# Substitutions in a minibinder against a uracil-DNA glycosylase-like protein

The target is a uracil-DNA glycosylase-like domain-containing protein from Spirosoma.

Target sequence: MTTPEFDRNRFDQRYRPARINVLFVAEAPGTTEKHFYLGNTNLYRTVYAAFKDVFGPFASTEAFLYFFASLGCYLDHLSWQPIDTSSKRQRQHDRHLAIDSLSQRLRSYQPASLLLLMKAIEKPVQQAINQSGVTSIRHQRTTAYPAGSEVNRQVCLRDIKFAITHWLDDTD

Starting binder sequence: GLSPETRRRLLAIRDRNAGEYFEGVENEKVKAKKRKFRKYANRLLARRKIPITEEEFAEGARLYREFVAEYVEARREEERRNQ

This is the structural model for those sequences.
Amino acid sequence: MTTPEFDRNRFDQRYRPARINVLFVAEAPGTTEKHFYLGNTNLYRTVYAAFKDVFGPFASTEAFLYFFASLGCYLDHLSWQPIDTSSKRQRQHDRHLAIDSLSQRLRSYQPASLLLLMKAIEKPVQQAINQSGVTSIRHQRTTAYPAGSEVNRQVCLRDIKFAITHWLDDTD
Amino acid sequence: GLSPETRRRLLAIRDRNAGEYFEGVENEKVKAKKRKFRKYANRLLARRKIPITEEEFAEGARLYREFVAEYVEARREEERRNQ
């Protein structure tokens, strides 16, 4: 049996909106076989739960991901490479190395809002924003990564729902 | 719960995006569900002075989810046919 794999080009063709109203930013993907856009991560389940609370249940992962994109939502990571978590110092170093890449991606994305899904990435993401020179960002918030405790999950859920209900712009 | 203002905004976004994001779909089942959602949404949005209730928002959400599910199924069949 073949293992499903994340492929940036194929998945962006399906799930990257032309205009990104809310860019969700996580730290790093796990592997090509464990990714938000494969629907098999804890982060996916948390984001899904927040949208389900507002819009009701979806028939499949694909249905949710098309819906997510149709609202102008997109999820990316500070680093496209897995980050070494063997020490606090190495993890911080790997986050720093990712700033240039995210900066370039932000210039392409021109997001209207950012929801940062981990407190620890706030500084490197802010550096990437500053380096990018983008002026599109109207809203920004940092929330807890939804692991380690139910409190973290509930804080993350609260902030995702806040973004959904306050940051999605209508087009007068 | 969501405010009536937020319900209206989220419905309007979905109505717009049904036309733009899912453009070019030829499958008749998908078109029928798209029309059903858009007819419902347009009726509610035309009533500028009547707040959209929780029940009306939930029904709009259900219709949109049904439309998207049919779209996904049509895409799966198309991809299977082209392999």
């Amino acid at each position: 049996m073949t293992t499903p794999e994340f492929d940036r080009n194929r998945f962006d063709q399906r799930y990257r909106p032309a205009r990104i109203n809310v860019l969700f930013v996580a730290e790093a993907p796990g592997t090509t076989e464990k990714h938000f856009y494969l629907g098999n991560t804890n982060l996916y389940r948390t984001v899904y739960a927040a949208f389900k609370d507002v819009f009701g249940p979806f028939a499949s992962t694909e249905a949710f991901l098309y819906f997510f994109a149709s609202l102008g939502c997109y999820l990316d990571h500070l680093s496209w490479q897995p980050i070494d978590t063997s020490s606090k110092r190495q993890r911080q170093h790997d986050r720093h190395l990712a700033i240039d890449s995210l900066s370039q991606r932000l210039r392409s994305y021109q997001p209207a809002s950012l929801l940062l899904l981990m407190k620890a990435i706030e500084k490197p993401v802010q550096q990437a924003i500053n380096q990018s020179g983008v002026t599109s960002i109207r809203h920004q918030r940092t929330t807890a990564y939804p692991a380690g405790s139910e409190v973290n999950r509930q804080v993350c859920l609260r902030d995702i729902k806040f973004a959904i209900t306050h940051w999605l712009d209508d087009t007068d | 719960g969501l405010s009536p203002e937020t319900r209206r905004r989220l419905l309007a976004i979905r109505d717009r995006n049904a036309g733009e994001y899912f453009e070019g779909v030829e499958n008749e089942k998908v078109k029928a569900k798209k029309r059903k959602f858009r007819k419902y949404a347009n009726r509610l949005l035309a009533r500028r002075k009547i707040p959209i209730t929780e029940e009306e928002f939930a029904e709009g959400a259900r219709l949109y989810r049904e439309f998207v599910a049919e779209y996904v199924e049509a895409r799966r069949e198309e991809e299977r046919r082209n392999q």

All structures and effects described here come from comparing computed models, not from measurement.

## 1. R65L

What R65L produces is far weaker predicted binding than that of the starting binder, which remains the template for further substitutions. In binder helix 3, R65 lies along target F55 through F58 and hydrogen bonds to the backbone of F55 and P57. Leucine retains only F58, and binder A61 loses target F55. This edge of a target loop apparently needs arginine's reach and hydrogen bond donors.

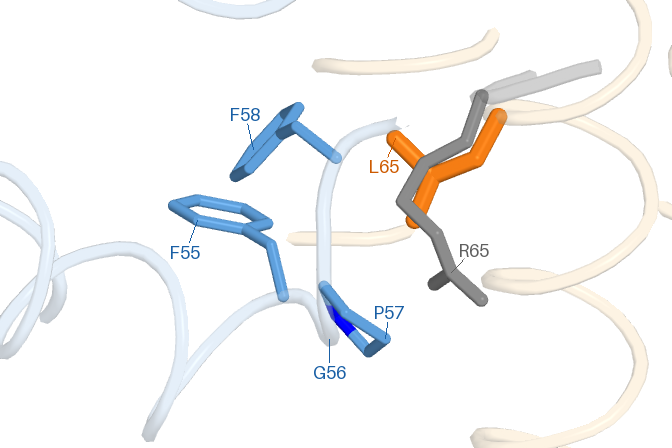
R65L beside target F55, G56, P57 and F58, with the old side chain gray, the new one orange and target residues blue. In every panel, a dashed line is a polar contact in that particular model; only those that persist from model to model count as bonds in the text.

## 2. R9Q+Y64L

Following R9Q+Y64L, the target is expected to be bound far worse than by the template. R9, in binder helix 1, hydrogen bonds to the backbone of target T165 and L168, while Y64, in helix 3, meets target F67 and hydrogen bonds to S70. The variant cannot be placed reliably, and either loss could be responsible.

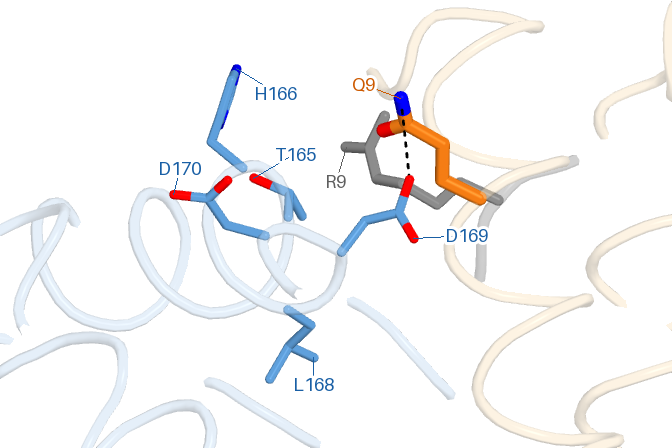
R9Q with target T165, H166, L168, D169 and D170.

## 3. R14L

If R14L is introduced into the binder, predicted binding improves greatly, and this design becomes the template. The helix 1 arginine touches only target F55, whereas leucine reaches both F55 and F67. A compact nonpolar side chain probably suits these aromatic rings better than a charged one, even though binder N17 loses its packing against target S70.

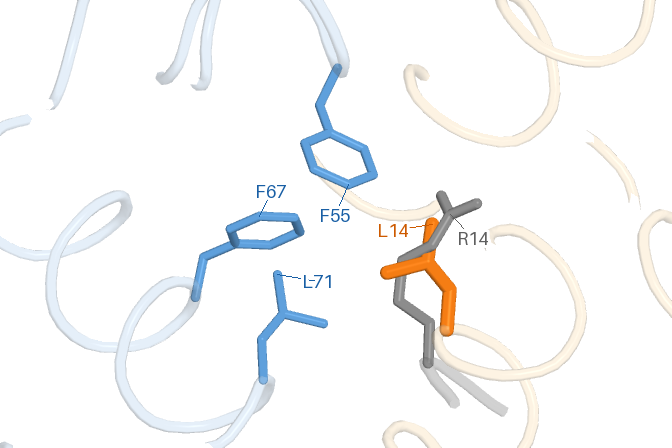
Binder R14L with target F55, F67 and L71.

## 4. N17Q+F67M

Consider N17Q+F67M. The pair helps predicted binding, and both substitutions join the template. In helix 1, glutamine keeps asparagine's hydrogen bond to the target S70 backbone and also rests against S70 and L71. Binder L14, R65 and V68 gain contacts with target L71, F67 and Y66, respectively. Binder position 67, in helix 3, has no lasting contact before or after, so glutamine's extra length is a plausible explanation, but neither substitution is tested alone.

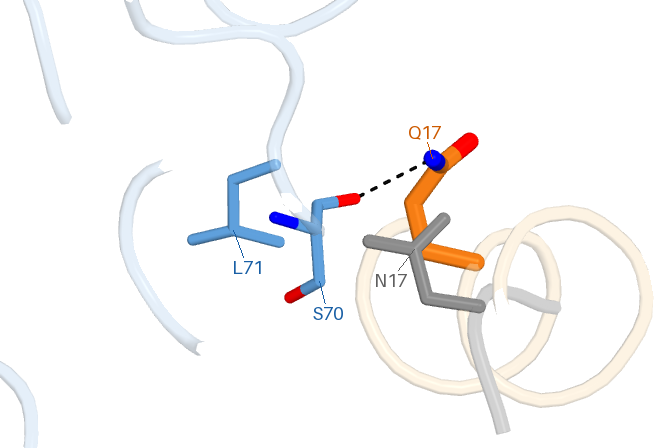
N17Q with target S70 and L71.

## 5. R65P+R76N

What R65P+R76N produces is much weaker modelled binding, with no dependable placement of the binder. Proline cannot supply R65's hydrogen bonds to the target backbone and may distort helix 3. Asparagine cannot replace R76's salt bridge to target E62. Design 1 makes position 65 the stronger suspect.

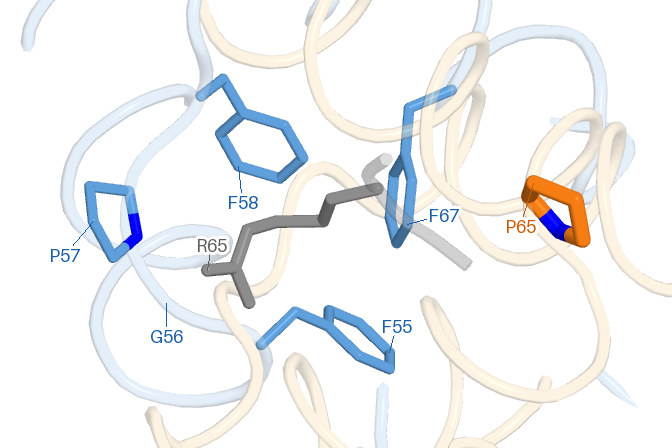
R65P, laid onto the template's pose, with target F55 through F58 and F67.

## 6. L14S+Q17Y

Following L14S+Q17Y, the target is predicted to be bound worse than by the template. Serine gives up leucine's contacts with target F55 and F67 and only grazes L71. Tyrosine stays against target S70 and L71 but hydrogen bonds to N21 instead of the S70 backbone. Lost nonpolar contact at position 14 is the likelier cause, although tyrosine may contribute.

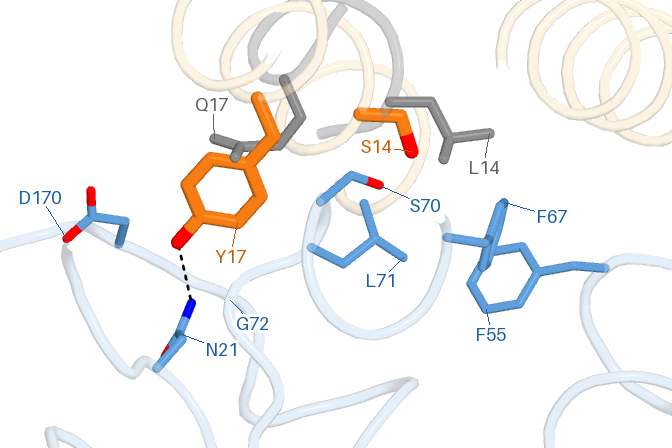
L14S+Q17Y with target N21, F55, F67, S70 and L71.

## 7. I13M+E79W

If I13M+E79W is introduced, computed binding stays about the same, and the template is kept. In helix 1, methionine adds target L71 to isoleucine's contacts with L168 and D169, and binder R9 gains a salt bridge to D169. Meanwhile, tryptophan in helix 3 forfeits E79's salt bridge to target R14, and binder L10 and L14 lose target F55 and F67, respectively. The changes may offset one another, or each may matter little.

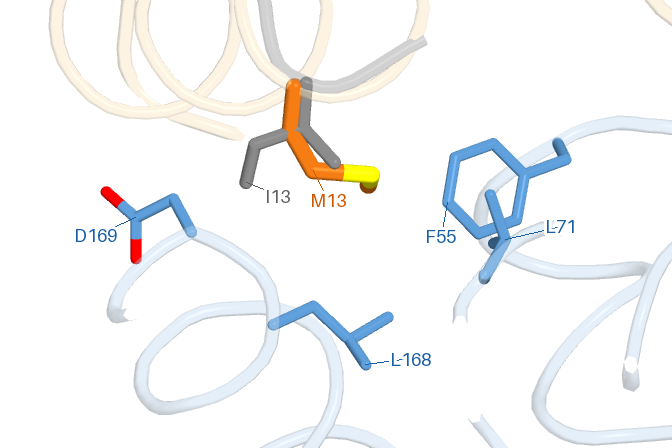
I13M with target F55, L71, L168 and D169.

## 8. Q17K+E66D

Take Q17K+E66D. It makes no appreciable difference to predicted binding and is not adopted. Lysine remains against target S70 and L71, exchanging the backbone hydrogen bond for one to N21 and a salt bridge to D170. Binder R16 also pairs with D170, while L10 loses target F55. Binder position 66, in helix 3, has no persistent contact in either form. The added charge pairs seem to bring no net benefit.

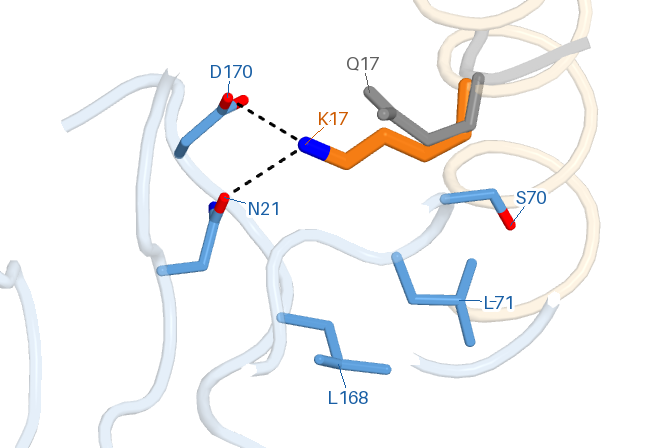
Q17K with target N21, S70, L71 and D170.

## 9. F22S+R75S

What F22S+R75S produces is weaker predicted binding. F22, in binder helix 1, lies against target S70, while R75, in helix 3, only brushes target R14 and Y66. Neither serine holds a contact. Binder L14 and Q17 also lose target L71, and R65 loses target F67. Removing the ring may loosen the surrounding interface, but the two effects are not separated.

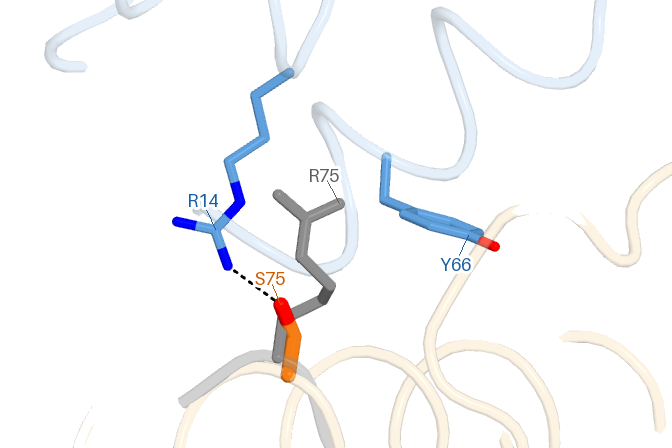
R75S with target R14 and Y66.

## 10. Q17E+Y21F

Following Q17E+Y21F, the target is expected to be bound about as well as by the template, which stands. Glutamate keeps the packing against target S70 and L71 without glutamine's hydrogen bond. Phenylalanine, in helix 1, covers target A69 and S70 as tyrosine does. Both that bond and the tyrosine hydroxyl appear dispensable.

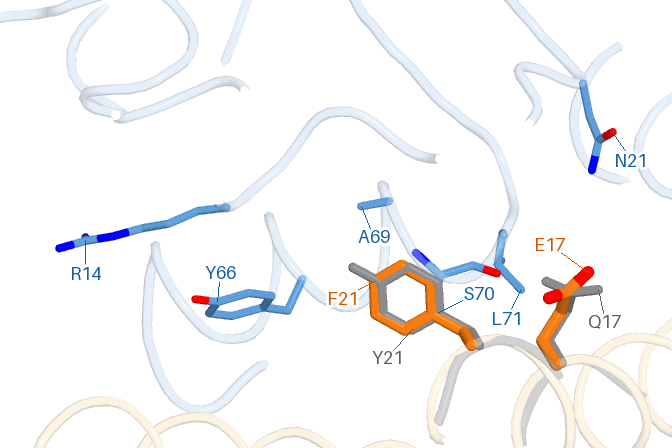
Q17E+Y21F with target Y66, A69, S70 and L71.

## 11. Y21F+R75K

If Y21F+R75K is introduced, modelled binding stays roughly level, and the template is unchanged. The ring again meets target A69 and S70, and lysine keeps only a glancing contact with Y66. Binder L14 and Q17 lose target L71, and Q17 loses its hydrogen bond, so the L71 losses alone probably do not explain design 9.

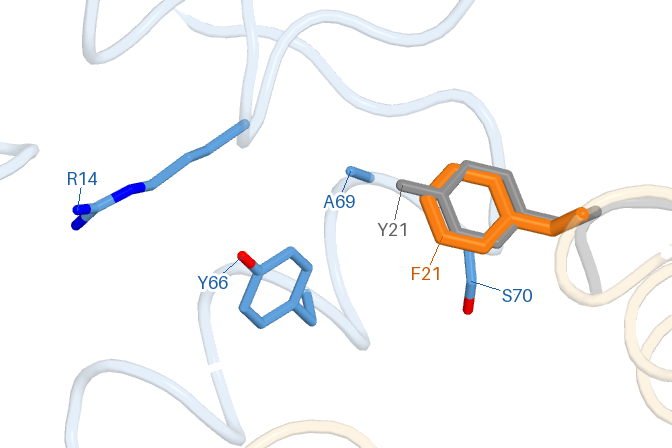
Y21F with target R14, Y66, A69 and S70.

## 12. V68I+R76W

Consider V68I+R76W. It leaves predicted binding about the same and is not carried forward. In helix 3, isoleucine touches target A63, Y66 and F67 just as valine does, so its extra carbon finds no new partner. Tryptophan drops the salt bridge to target E62 and forms no stable contact, suggesting that this charge pair is not essential.

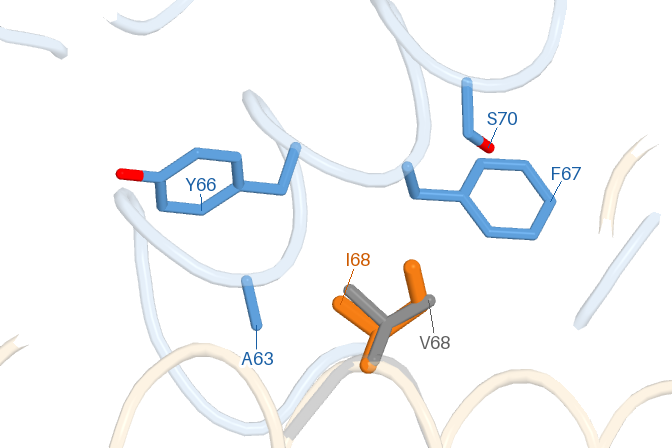
V68I with target A63, Y66, F67 and S70.

## 13. Y21R

What Y21R produces is weaker computed binding. Arginine keeps target S70 but loses A69. Binder Q17 also loses its hydrogen bond and target L71, and R65 loses target F67. Since phenylalanine is tolerated here, a flat ring probably covers the small A69 and S70 side chains better than a flexible, charged chain.

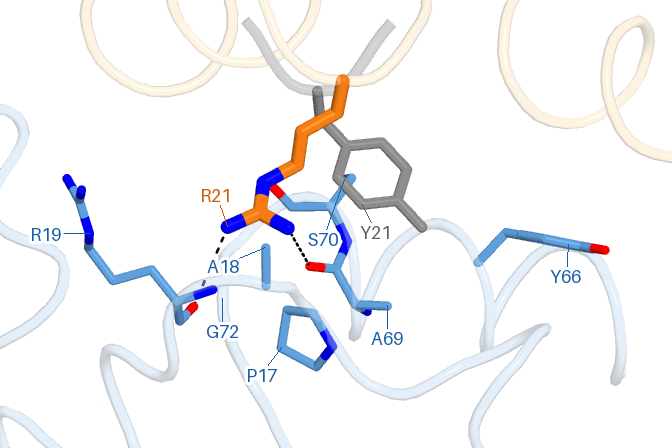
Y21R with target R19, Y66, A69 and S70.

## 14. T6N+E79W

Following T6N+E79W, the target is predicted to be bound about as well as by the template, which is retained. In helix 1, asparagine preserves threonine's contact with target T165, and binder R16 gains a hydrogen bond to the target L168 backbone. Tryptophan again removes the salt bridge to target R14 without evident net cost.

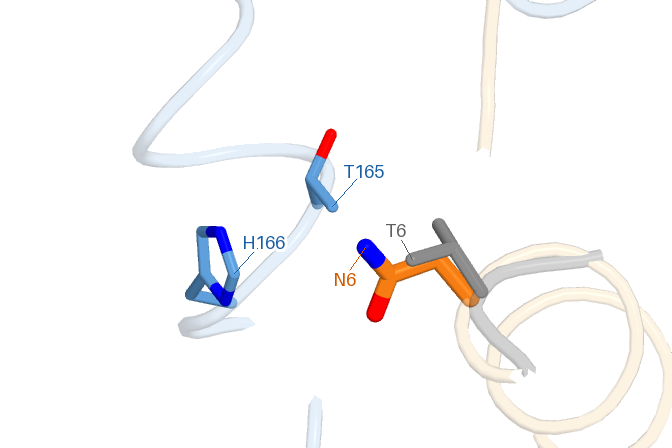
T6N with target T165 and H166.

## 15. Y64N+E79A

If Y64N+E79A is introduced, predicted binding weakens sharply, and the binder's position becomes uncertain. Asparagine is probably too short to reproduce tyrosine's contact with target F67 and hydrogen bond to S70. Alanine cannot pair with target R14, but designs 7 and 14 tolerate that loss, which points to Y64.

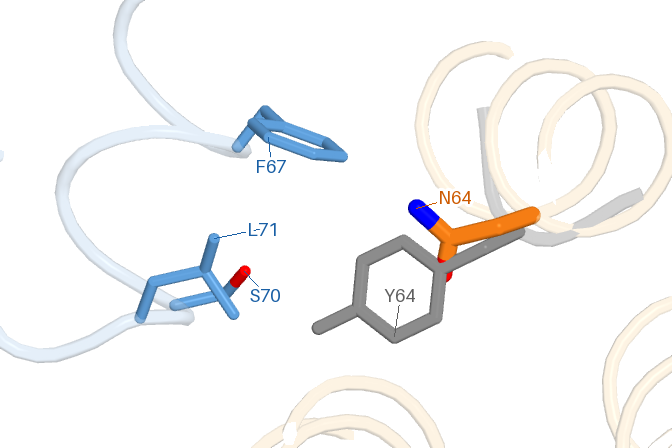
Y64N, laid onto the template's pose, with target F67, S70 and L71.

## 16. Q17R+Y21F

Take Q17R+Y21F. It leaves expected binding essentially unchanged, and the template stays. Arginine lies against target S70 and L71 without the hydrogen bond, phenylalanine keeps A69 and S70, and binder L14 loses target L71. Position 17 seems to accept long side chains of either charge.

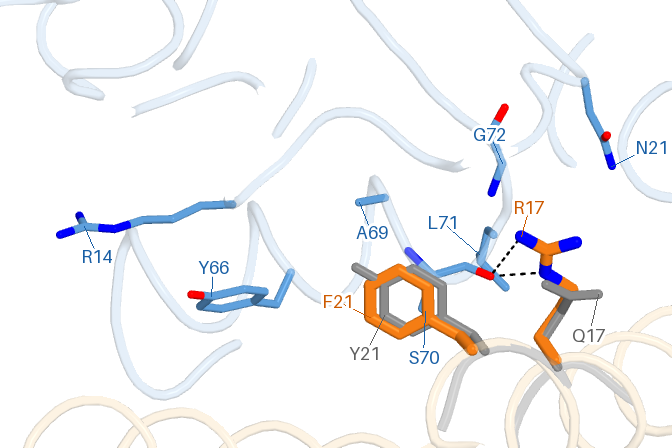
Q17R+Y21F with target N21, A69, S70 and L71.

## 17. R76K

What R76K produces is virtually unaltered predicted binding, so it is not adopted. Lysine, also positively charged, preserves the salt bridge to target E62, and binder R75 settles against target Y66 without apparent benefit.

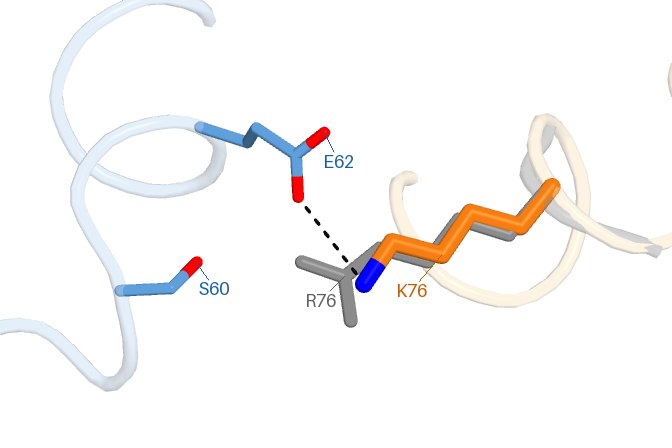
R76K with target S60 and E62.

## What the target wants from a binder

The best design overall is design 4, which carries R14L+N17Q+F67M and is predicted to bind far better than the starting binder.

Final sequence: GLSPETRRRLLAILDRQAGEYFEGVENEKVKAKKRKFRKYANRLLARRKIPITEEEFAEGARLYREMVAEYVEARREEERRNQ

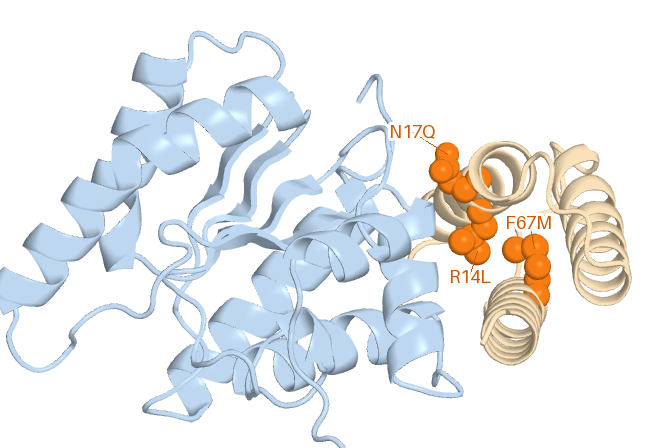
The final complex, with the target pale blue, the binder pale orange and the side chains from R14L+N17Q+F67M as orange spheres.

The predictions favor a binder whose helices 1 and 3 cover the nonpolar patch of target F55, F67 and L71 and hydrogen bond along its rim. The clearest preferences in the binder are leucine at 14 against that patch, arginine at 65 for the target backbone, and an aromatic ring at 21 over target A69 and S70. Paired substitutions suggest, less directly, keeping tyrosine at 64 and phenylalanine at 22, with glutamine or another long, flexible side chain at 17.

The salt bridges from binder positions 76 and 79 appear optional, and added ones bring no predicted net gain. The models disfavor replacing binder R65 or Y64, placing arginine at 14 or 21, and probably shrinking 14 or 22 to serine.